Designing an antibody against a tick ribonuclease P subunit

The target is the putative ribonuclease P 14 subunit of Ixodidae, or possibly one domain of it: MANPKNNFHIVCRPQYVYMDASLNFEEPQEDIDASIFKFVIVQALKKLFGEVGASVTVDVLRFRESDLRAYLRVRSSNLVRLWSSLTLASSYNGKPCFFRIYKVKLLLQPF

The starting antibody Fv, with its heavy chain (HC) and light chain (LC) each numbered sequentially: VH: EVQLQQSGAEVVRSGASVKLSCTASGFTITNIQIHWVKQRPEKGLEWIGWIIGKDFKRYVPKFQGKATMTADTSSNTAYLQLSSLTSEDTAVYYCNANIYRDGRLRDYWGQGTLVTVSA VL: DIVMTQSQKFMSTSVGDRVSITCKASQNVRTFLAWYQQKPGQSPKLMIYSATRRLTGVPDRFTGSGSGTDFTLTISNMQSEDLADYFCQQNSASSYTFGAGTKLELK

This is the structural model for those sequences.
Amino acid sequence: MANPKNNFHIVCRPQYVYMDASLNFEEPQEDIDASIFKFVIVQALKKLFGEVGASVTVDVLRFRESDLRAYLRVRSSNLVRLWSSLTLASSYNGKPCFFRIYKVKLLLQPF
Amino acid sequence: EVQLQQSGAEVVRSGASVKLSCTASGFTITNIQIHWVKQRPEKGLEWIGWIIGKDFKRYVPKFQGKATMTADTSSNTAYLQLSSLTSEDTAVYYCNANIYRDGRLRDYWGQGTLVTVSA
Amino acid sequence: DIVMTQSQKFMSTSVGDRVSITCKASQNVRTFLAWYQQKPGQSPKLMIYSATRRLTGVPDRFTGSGSGTDFTLTISNMQSEDLADYFCQQNSASSYTFGAGTKLELK
């Protein structure tokens, strides 16, 4: 417990934030890999924000094929764009789907 | 009606390159996987890869460097370029798309393009 | 790469027979297995996907079964229009692979 003002005024402005999300289809889908997973994310951004959305850098980390789940790394300035785009996403190639967002973290957990 | 129309047969010399086309009608290729498949009579079917629009591609490793997939969304056409042709490249090449419409999976194939590599 | 093995290249059959075509994967592919039919001079045609699901328009005499490494396409009450080459294909891994095919012929 150093200076009490420092303890009560902690403002963290991380360069990146991490979103834990999964892609869910109403019908089981075969052959959804990390590239298709990212394509759906990019198309969701483009649909809501046009080419500005398509230019947002999203890193897909630790993609798991069994449940189509990953950590999405994005710059803090683009979190709201990403989050709103994923929330509104509803299909891929005519197939009904949605993203489930589990957590949004300012720092990736150590270890 | 959904259709994949492929370019005509090619006879090309060994060592050259060829560029095959696959034009879609009834859907836009911007958001659809277009697959390329090679078939030789006694060797069966080999999957080359898929492309979605310009930026999303996957190749089978053996076709890395041999095949280059591109697309032109303004003409709704996918392309397969084959380089440094040898007799092993003599085959029929197909484009394919699986499209989910009205809750049902639909399977579409081009008619195939024969490439013959002459010595 | 995952090797898909169809142990019989040719099968002789008659109209009305029950025909079973087998396909073995070198690794577990779960249910990510498709069956294609190809007739002479035609493009391949998807018949079964996800191991057991028929495409719309495929007759119910075609049945896909299996999971993991061992898969079977069964044609009950074989018809003359079913004479074709049949290929299995896995799409579980990043590099899709086909079996070498099984050709159905009349006895």

Every structure and change in binding described here is a computed prediction, and none has been measured.

1. If HC K54E and LC S95L were made in the starting design, would binding suffer? No, it is predicted to improve. The starting design has no reliable docking position, whereas this variant settles into one. Yet neither E54 in CDR-H2 nor L95 in CDR-L3 touches the target consistently, so contacts do not explain the gain, and neither mutation can take sole credit. The variant becomes the template, the best design so far, on which the next round builds.

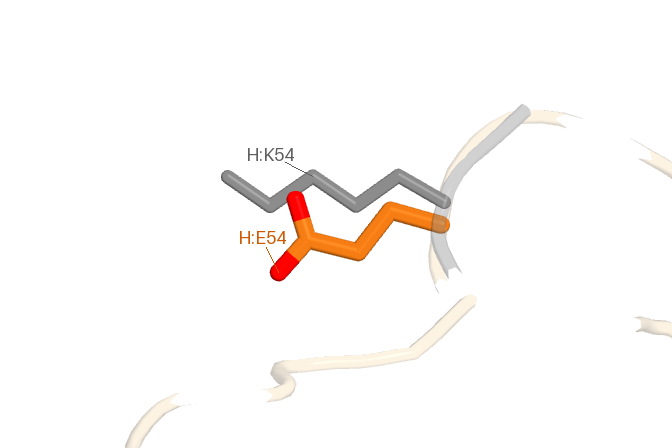
HC K54E, with the old binder laid onto the new pose and no target residue near enough to draw; close-ups show old side chains in gray, new ones in orange and target residues in blue. Throughout, dashed lines are the polar contacts of just the one model drawn; only those that persist from model to model count as bonds in the text.

2. What do you predict for HC Y100L/LC S94A? Probably much weaker engagement. In the template, HC Y100 in CDR-H3 rests against target G94 and K95 and shares a backbone hydrogen bond with target N93, while LC S94 in CDR-L3 hydrogen-bonds to target D33. The variant gives up an aromatic ring and the serine hydroxyl, and no longer docks convincingly. Either loss could be responsible, and both mutations are dropped.

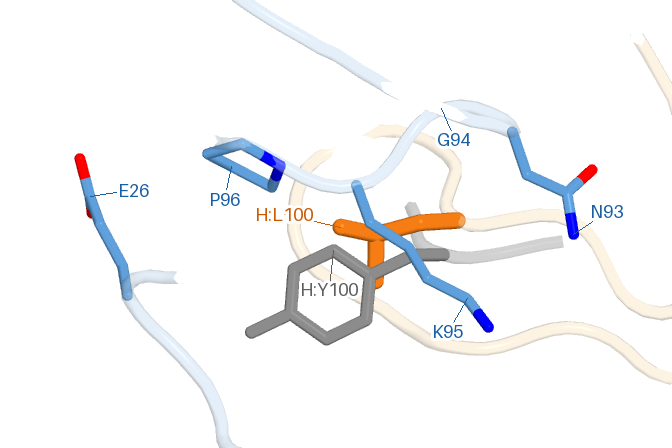
HC Y100L beside target E26, N93, G94, K95 and P96.

3. Does HC G53D strengthen the hold on the target? Yes, the model predicts stronger binding. The CDR-H2 glycine makes no lasting contact, and the aspartate only grazes F39 on a target helix, while HC N31 loses a backbone hydrogen bond to target N93. These contacts hardly account for the gain; replacing a flexible glycine may steady the loop. G53D joins the template.

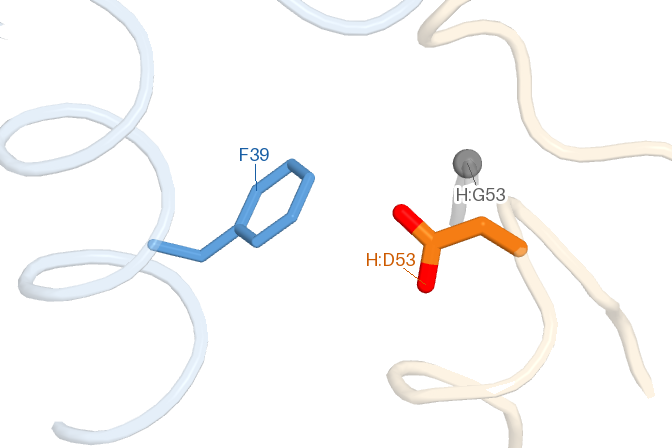
HC G53D beside target F39.

4. Would an HC I52Y variant beat the template? Most likely, yes. The CDR-H2 isoleucine already lies against target F39 and Y92, and tyrosine keeps both contacts while reaching target N93. A broad ring with a polar tip plausibly suits this aromatic patch and its polar edge. I52Y is carried forward.

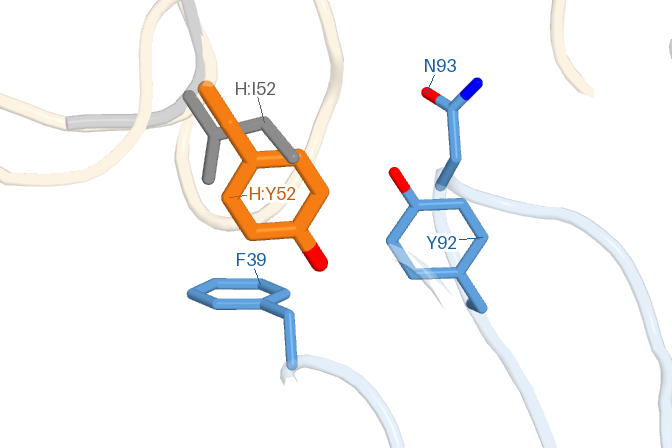
HC I52Y beside target F39, Y92 and N93.

5. If LC R30K were made, would binding suffer? No, it is expected to hold roughly steady. The CDR-L1 arginine forms a salt bridge with target D31, and lysine preserves it while adding another with target E65. Either positive side chain seems to serve here, and the extra pairing brings no clear benefit. The template keeps arginine.

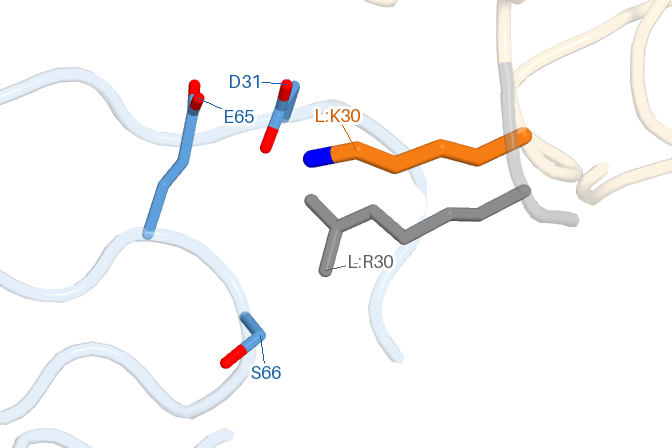
LC R30K beside target D31, E65 and S66.

6. How would HC R58I affect engagement? It would probably be far weaker. This CDR-H2 arginine makes a salt bridge with target D33 and a hydrogen bond with S35 on the target helix. Isoleucine can supply neither, which likely explains why the variant finds no dependable pose. Arginine stays.

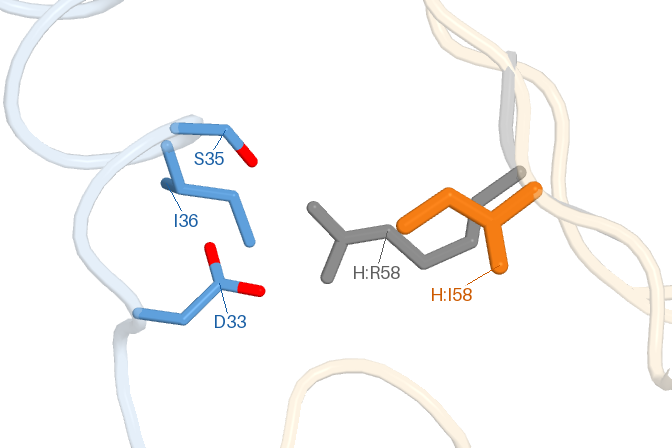
HC R58I, laid onto the template's pose, beside target D33, S35 and I36.

7. Does LC R30G tighten the antibody's grip? No, predicted binding gets weaker. The salt bridge to target D31 disappears, glycine makes no stable contact in its place, and the antibody docks differently. Together with round 5, this suggests that positive charge here helps position the light chain. The mutation is discarded.

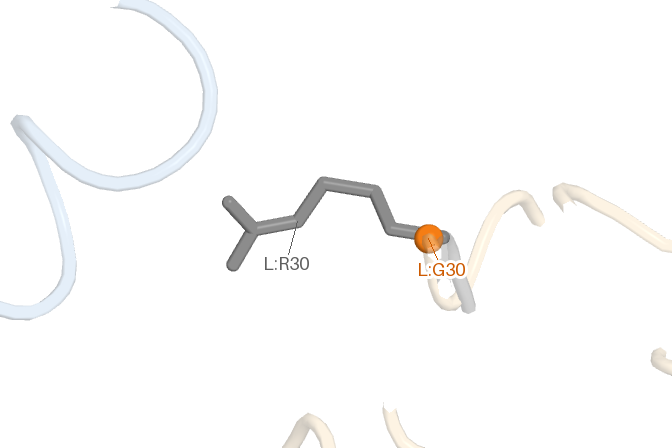
LC R30G, with the old binder laid onto the new pose and no target residue near enough to draw.

8. Assuming LC Y96F were built, would it outperform the template? Probably not; it is predicted to fall far short. The CDR-L3 tyrosine hydrogen-bonds to target E30. Phenylalanine keeps the ring but lacks the hydroxyl, and the variant cannot be placed with confidence. That hydroxyl appears to matter beside the target's acidic loop, and tyrosine remains.

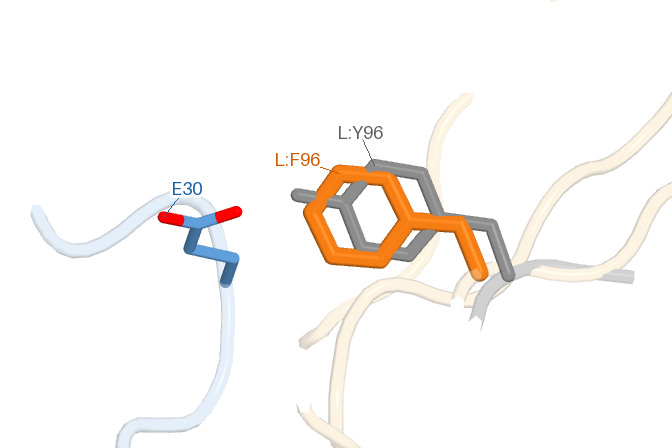
LC Y96F, laid onto the template's pose, beside target E30.

9. Would binding suffer with HC Y52K? Yes, severely, according to the prediction. Tyrosine covers target F39, Y92 and N93, whereas the lysine variant has no trustworthy pose. A flexible, charged side chain is probably a poor partner for two aromatic rings, even on a target with acidic residues elsewhere. The template is unchanged.

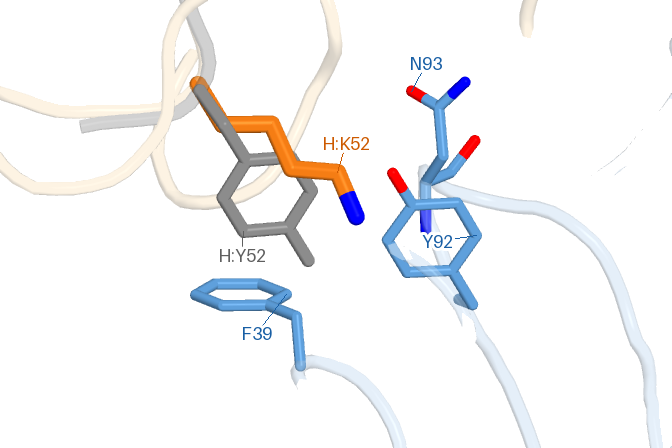
HC Y52K, laid onto the template's pose, beside target F39, Y92 and N93.

10. What consequence do you expect from LC L55F? Probably stronger engagement. Neither leucine nor phenylalanine at this CDR-L2 position stays in touch with the target, so the contacts offer no explanation. The larger ring might support nearby antibody loops, though that is only a guess. L55F enters the template.

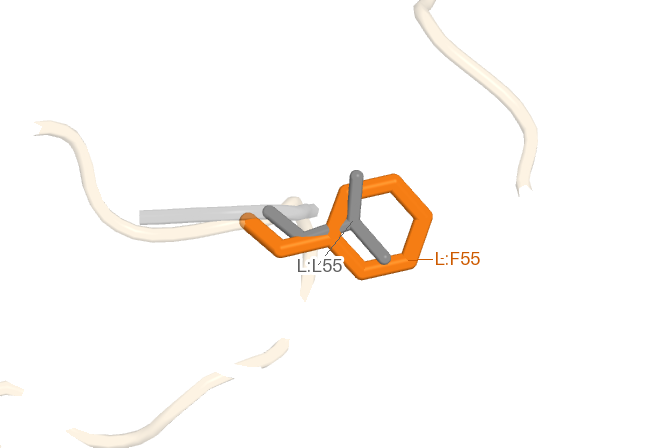
LC L55F, with no target residue near enough to draw.

11. Does LC Y49I strengthen binding? No, computed binding weakens sharply. Although it belongs to the framework, this tyrosine hydrogen-bonds to target E27 and leans on target Q29. Isoleucine is shorter and has no polar group, which may be why no clear binding mode survives. Tyrosine is retained.

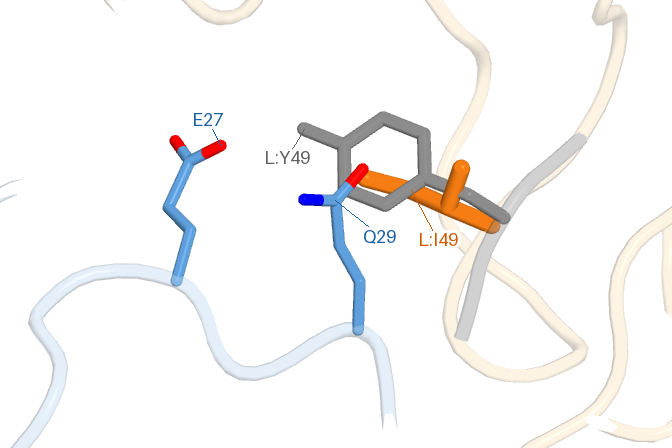
LC Y49I, laid onto the template's pose, beside target E27 and Q29.

12. Would an LC A93D variant bind better than the template? Probably not; it is expected to trail by a wide margin. The CDR-L3 alanine just brushes target D31 and D33. Aspartate would bring a negative charge close to both, and repulsion is a likely reason that the docking becomes uncertain. Even a lightly contacting position can restrict what fits, so alanine stays.

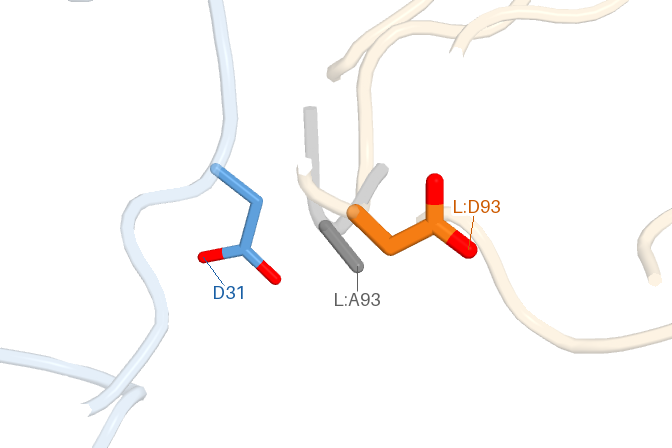
LC A93D, laid onto the template's pose, beside target D31.

13. If HC Y52F were made, would binding suffer? Yes, a large loss is predicted. Removing just the hydroxyl from the ring that meets target F39, Y92 and N93 leaves no reliable pose. The polar tip may help seat the ring, but no hydrogen bond from it is seen, and the earlier isoleucine docked without one. Contacts therefore leave the size of the loss unexplained. The template keeps tyrosine.

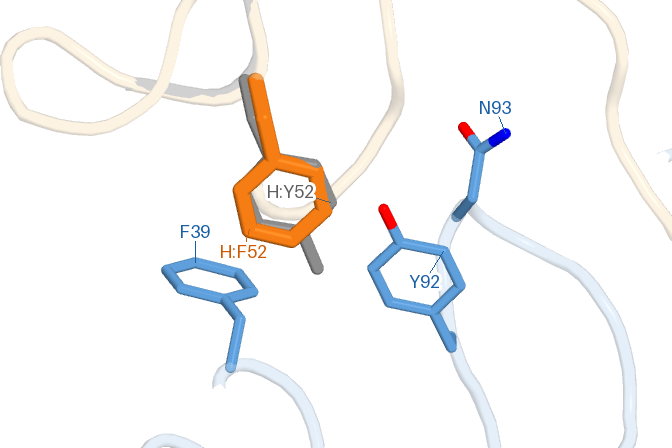
HC Y52F, laid onto the template's pose, beside target F39, Y92 and N93.

14. What would HC D53Y do to engagement? Probably weaken it greatly. Aspartate makes only glancing contact with target F39, and with tyrosine the antibody no longer docks convincingly. Since both glycine and aspartate allow a pose, the large ring may crowd this site or distort CDR-H2. Aspartate remains.

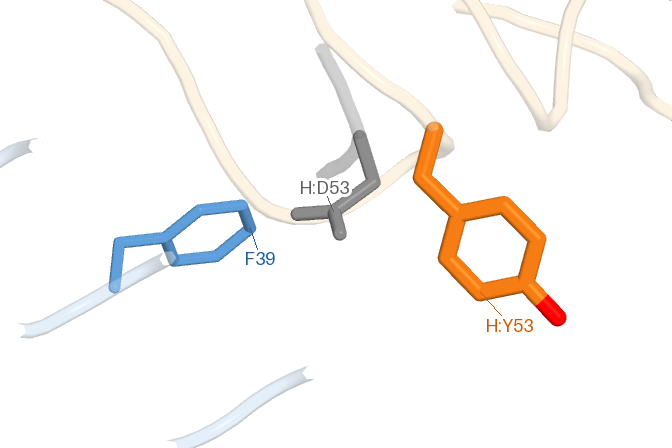
HC D53Y, laid onto the template's pose, beside target F39.

15. Does HC F56D give a firmer hold? No, modelled binding is much weaker. This CDR-H2 phenylalanine sits against I36 and F39, a hydrophobic face of the target helix. Aspartate would trade that packing for a charge that is costly to bury, consistent with the loss of a settled pose. The mutation is dropped.

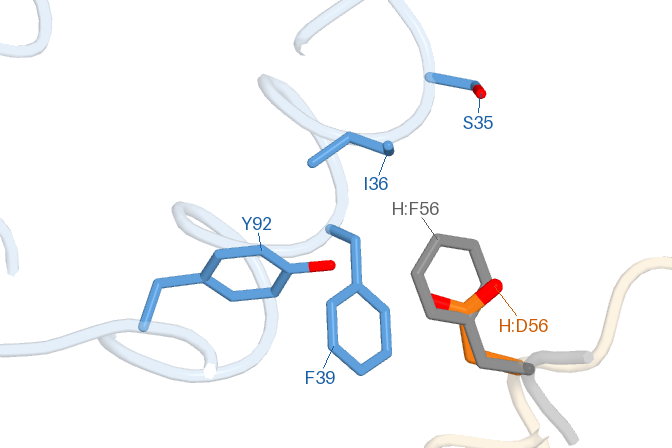
HC F56D beside target S35, I36, F39 and Y92.

16. Assuming LC F32Y were built, would it beat the template? Probably not; it would fall short. The CDR-L1 phenylalanine lies across target Q29, E30 and D31, but tyrosine keeps only E30. The LC R30 salt bridge is lost, as is the packing of HC L105 and LC Y49 on target Q29. New hydrogen bonds from LC S50 to target E30 and LC Y96 to target D31, plus HC Y100 packing on target E27, apparently fail to compensate. The added hydroxyl seems to disturb a close fit, and phenylalanine stays.

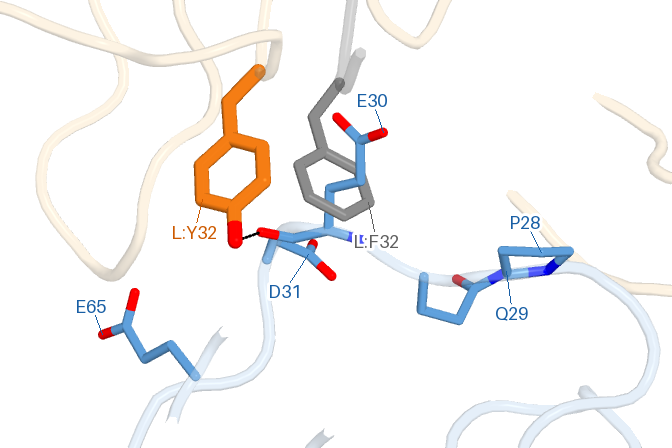
LC F32Y beside target P28, Q29, E30, D31 and E65.

17. Would LC R30L hurt binding? Yes, the predicted drop is large. Leucine makes no lasting contact in place of the salt bridge to target D31, and the pose shifts. HC L105 loses target Q29, LC F32 loses target D31, and LC Y49 loses its hydrogen bond to target E27. As with glycine, the missing charge is the likely cause, and a greasy side chain may suit these acidic surroundings even less. Arginine is kept.

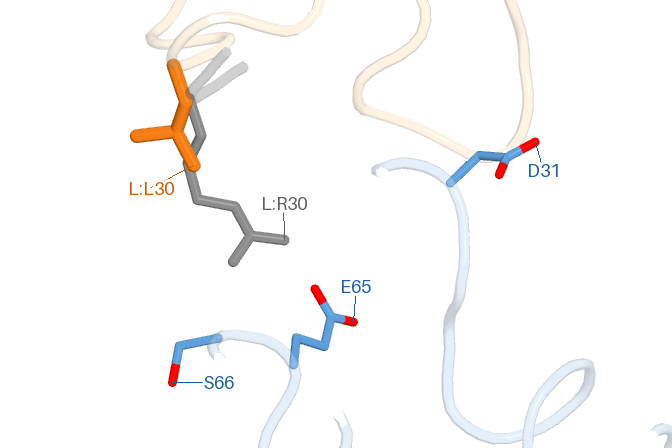
LC R30L beside target D31, E65 and S66.

18. What do you predict for LC Y49T/N91D? Probably weaker engagement. Threonine gives up the tyrosine's contacts with target E27 and Q29 and merely skims target E30. In CDR-L3, asparagine packs against target E30 and hydrogen-bonds to the backbone of target Q29 and D31, whereas aspartate sets a like charge beside E30. Elsewhere, HC Y100 and L105 gain target E27 and LC S50 bonds to target E30, but HC Q33, R58 and I99 lose contacts with target N93, I36 and G94, respectively. Either mutation could contribute to the decline, and neither is kept.

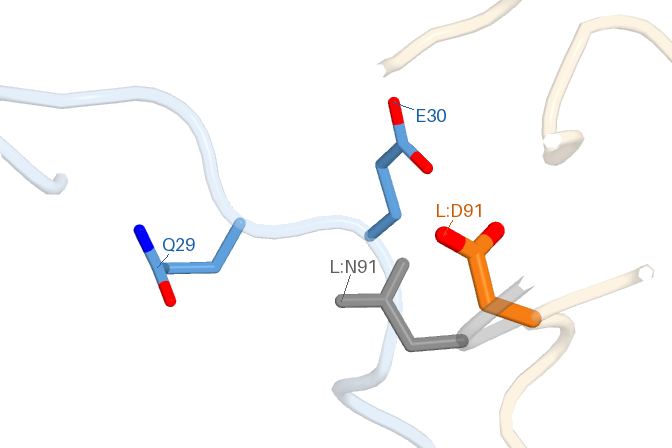
LC N91D beside target Q29 and E30.

The best design is the template from round 10, carrying HC I52Y/G53D/K54E and LC L55F/S95L. It is predicted to bind far better than the start, although its modelled interface is only moderately confident.

Its sequence is: VH: EVQLQQSGAEVVRSGASVKLSCTASGFTITNIQIHWVKQRPEKGLEWIGWIYDEDFKRYVPKFQGKATMTADTSSNTAYLQLSSLTSEDTAVYYCNANIYRDGRLRDYWGQGTLVTVSA VL: DIVMTQSQKFMSTSVGDRVSITCKASQNVRTFLAWYQQKPGQSPKLMIYSATRRFTGVPDRFTGSGSGTDFTLTISNMQSEDLADYFCQQNSASLYTFGAGTKLELK

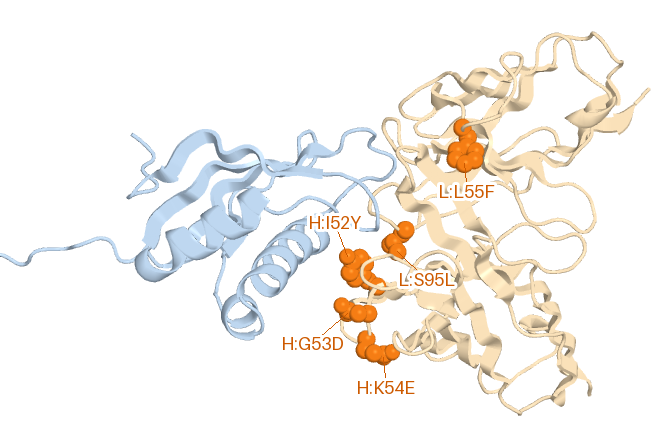
The final complex, with the target in pale blue, the binder in pale orange and side chains that differ from the start as orange spheres.

So what does this target want from a binder? Along its acidic loop, from E27 to D33, the predictions favor positive charges and hydrogen-bonding groups: arginine or lysine at LC 30, arginine at HC 58, and tyrosines at LC 49 and 96. Phenylalanine fits better than tyrosine at LC 32, and LC N91 and S94 bond to the loop's backbone in the final model.

At the patch formed by target I36, F39 and Y92, the predictions favor aromatic packing from HC F56 and from tyrosine specifically at HC 52, with a modest aspartate at HC 53. The target's Y92 to P96 loop is held by HC Q33, N98, I99, Y100 and L105, though none was tested alone. HC E54, LC F55 and LC L95 accompany predicted gains without steady contact.

The predictions argue against negative charge near target D31 and D33, removing either arginine's charge, charged side chains at HC 52 or 56, and a bulky ring at HC 53. They also discourage treating tyrosine and phenylalanine as interchangeable, since each such swap tried here weakens modelled binding.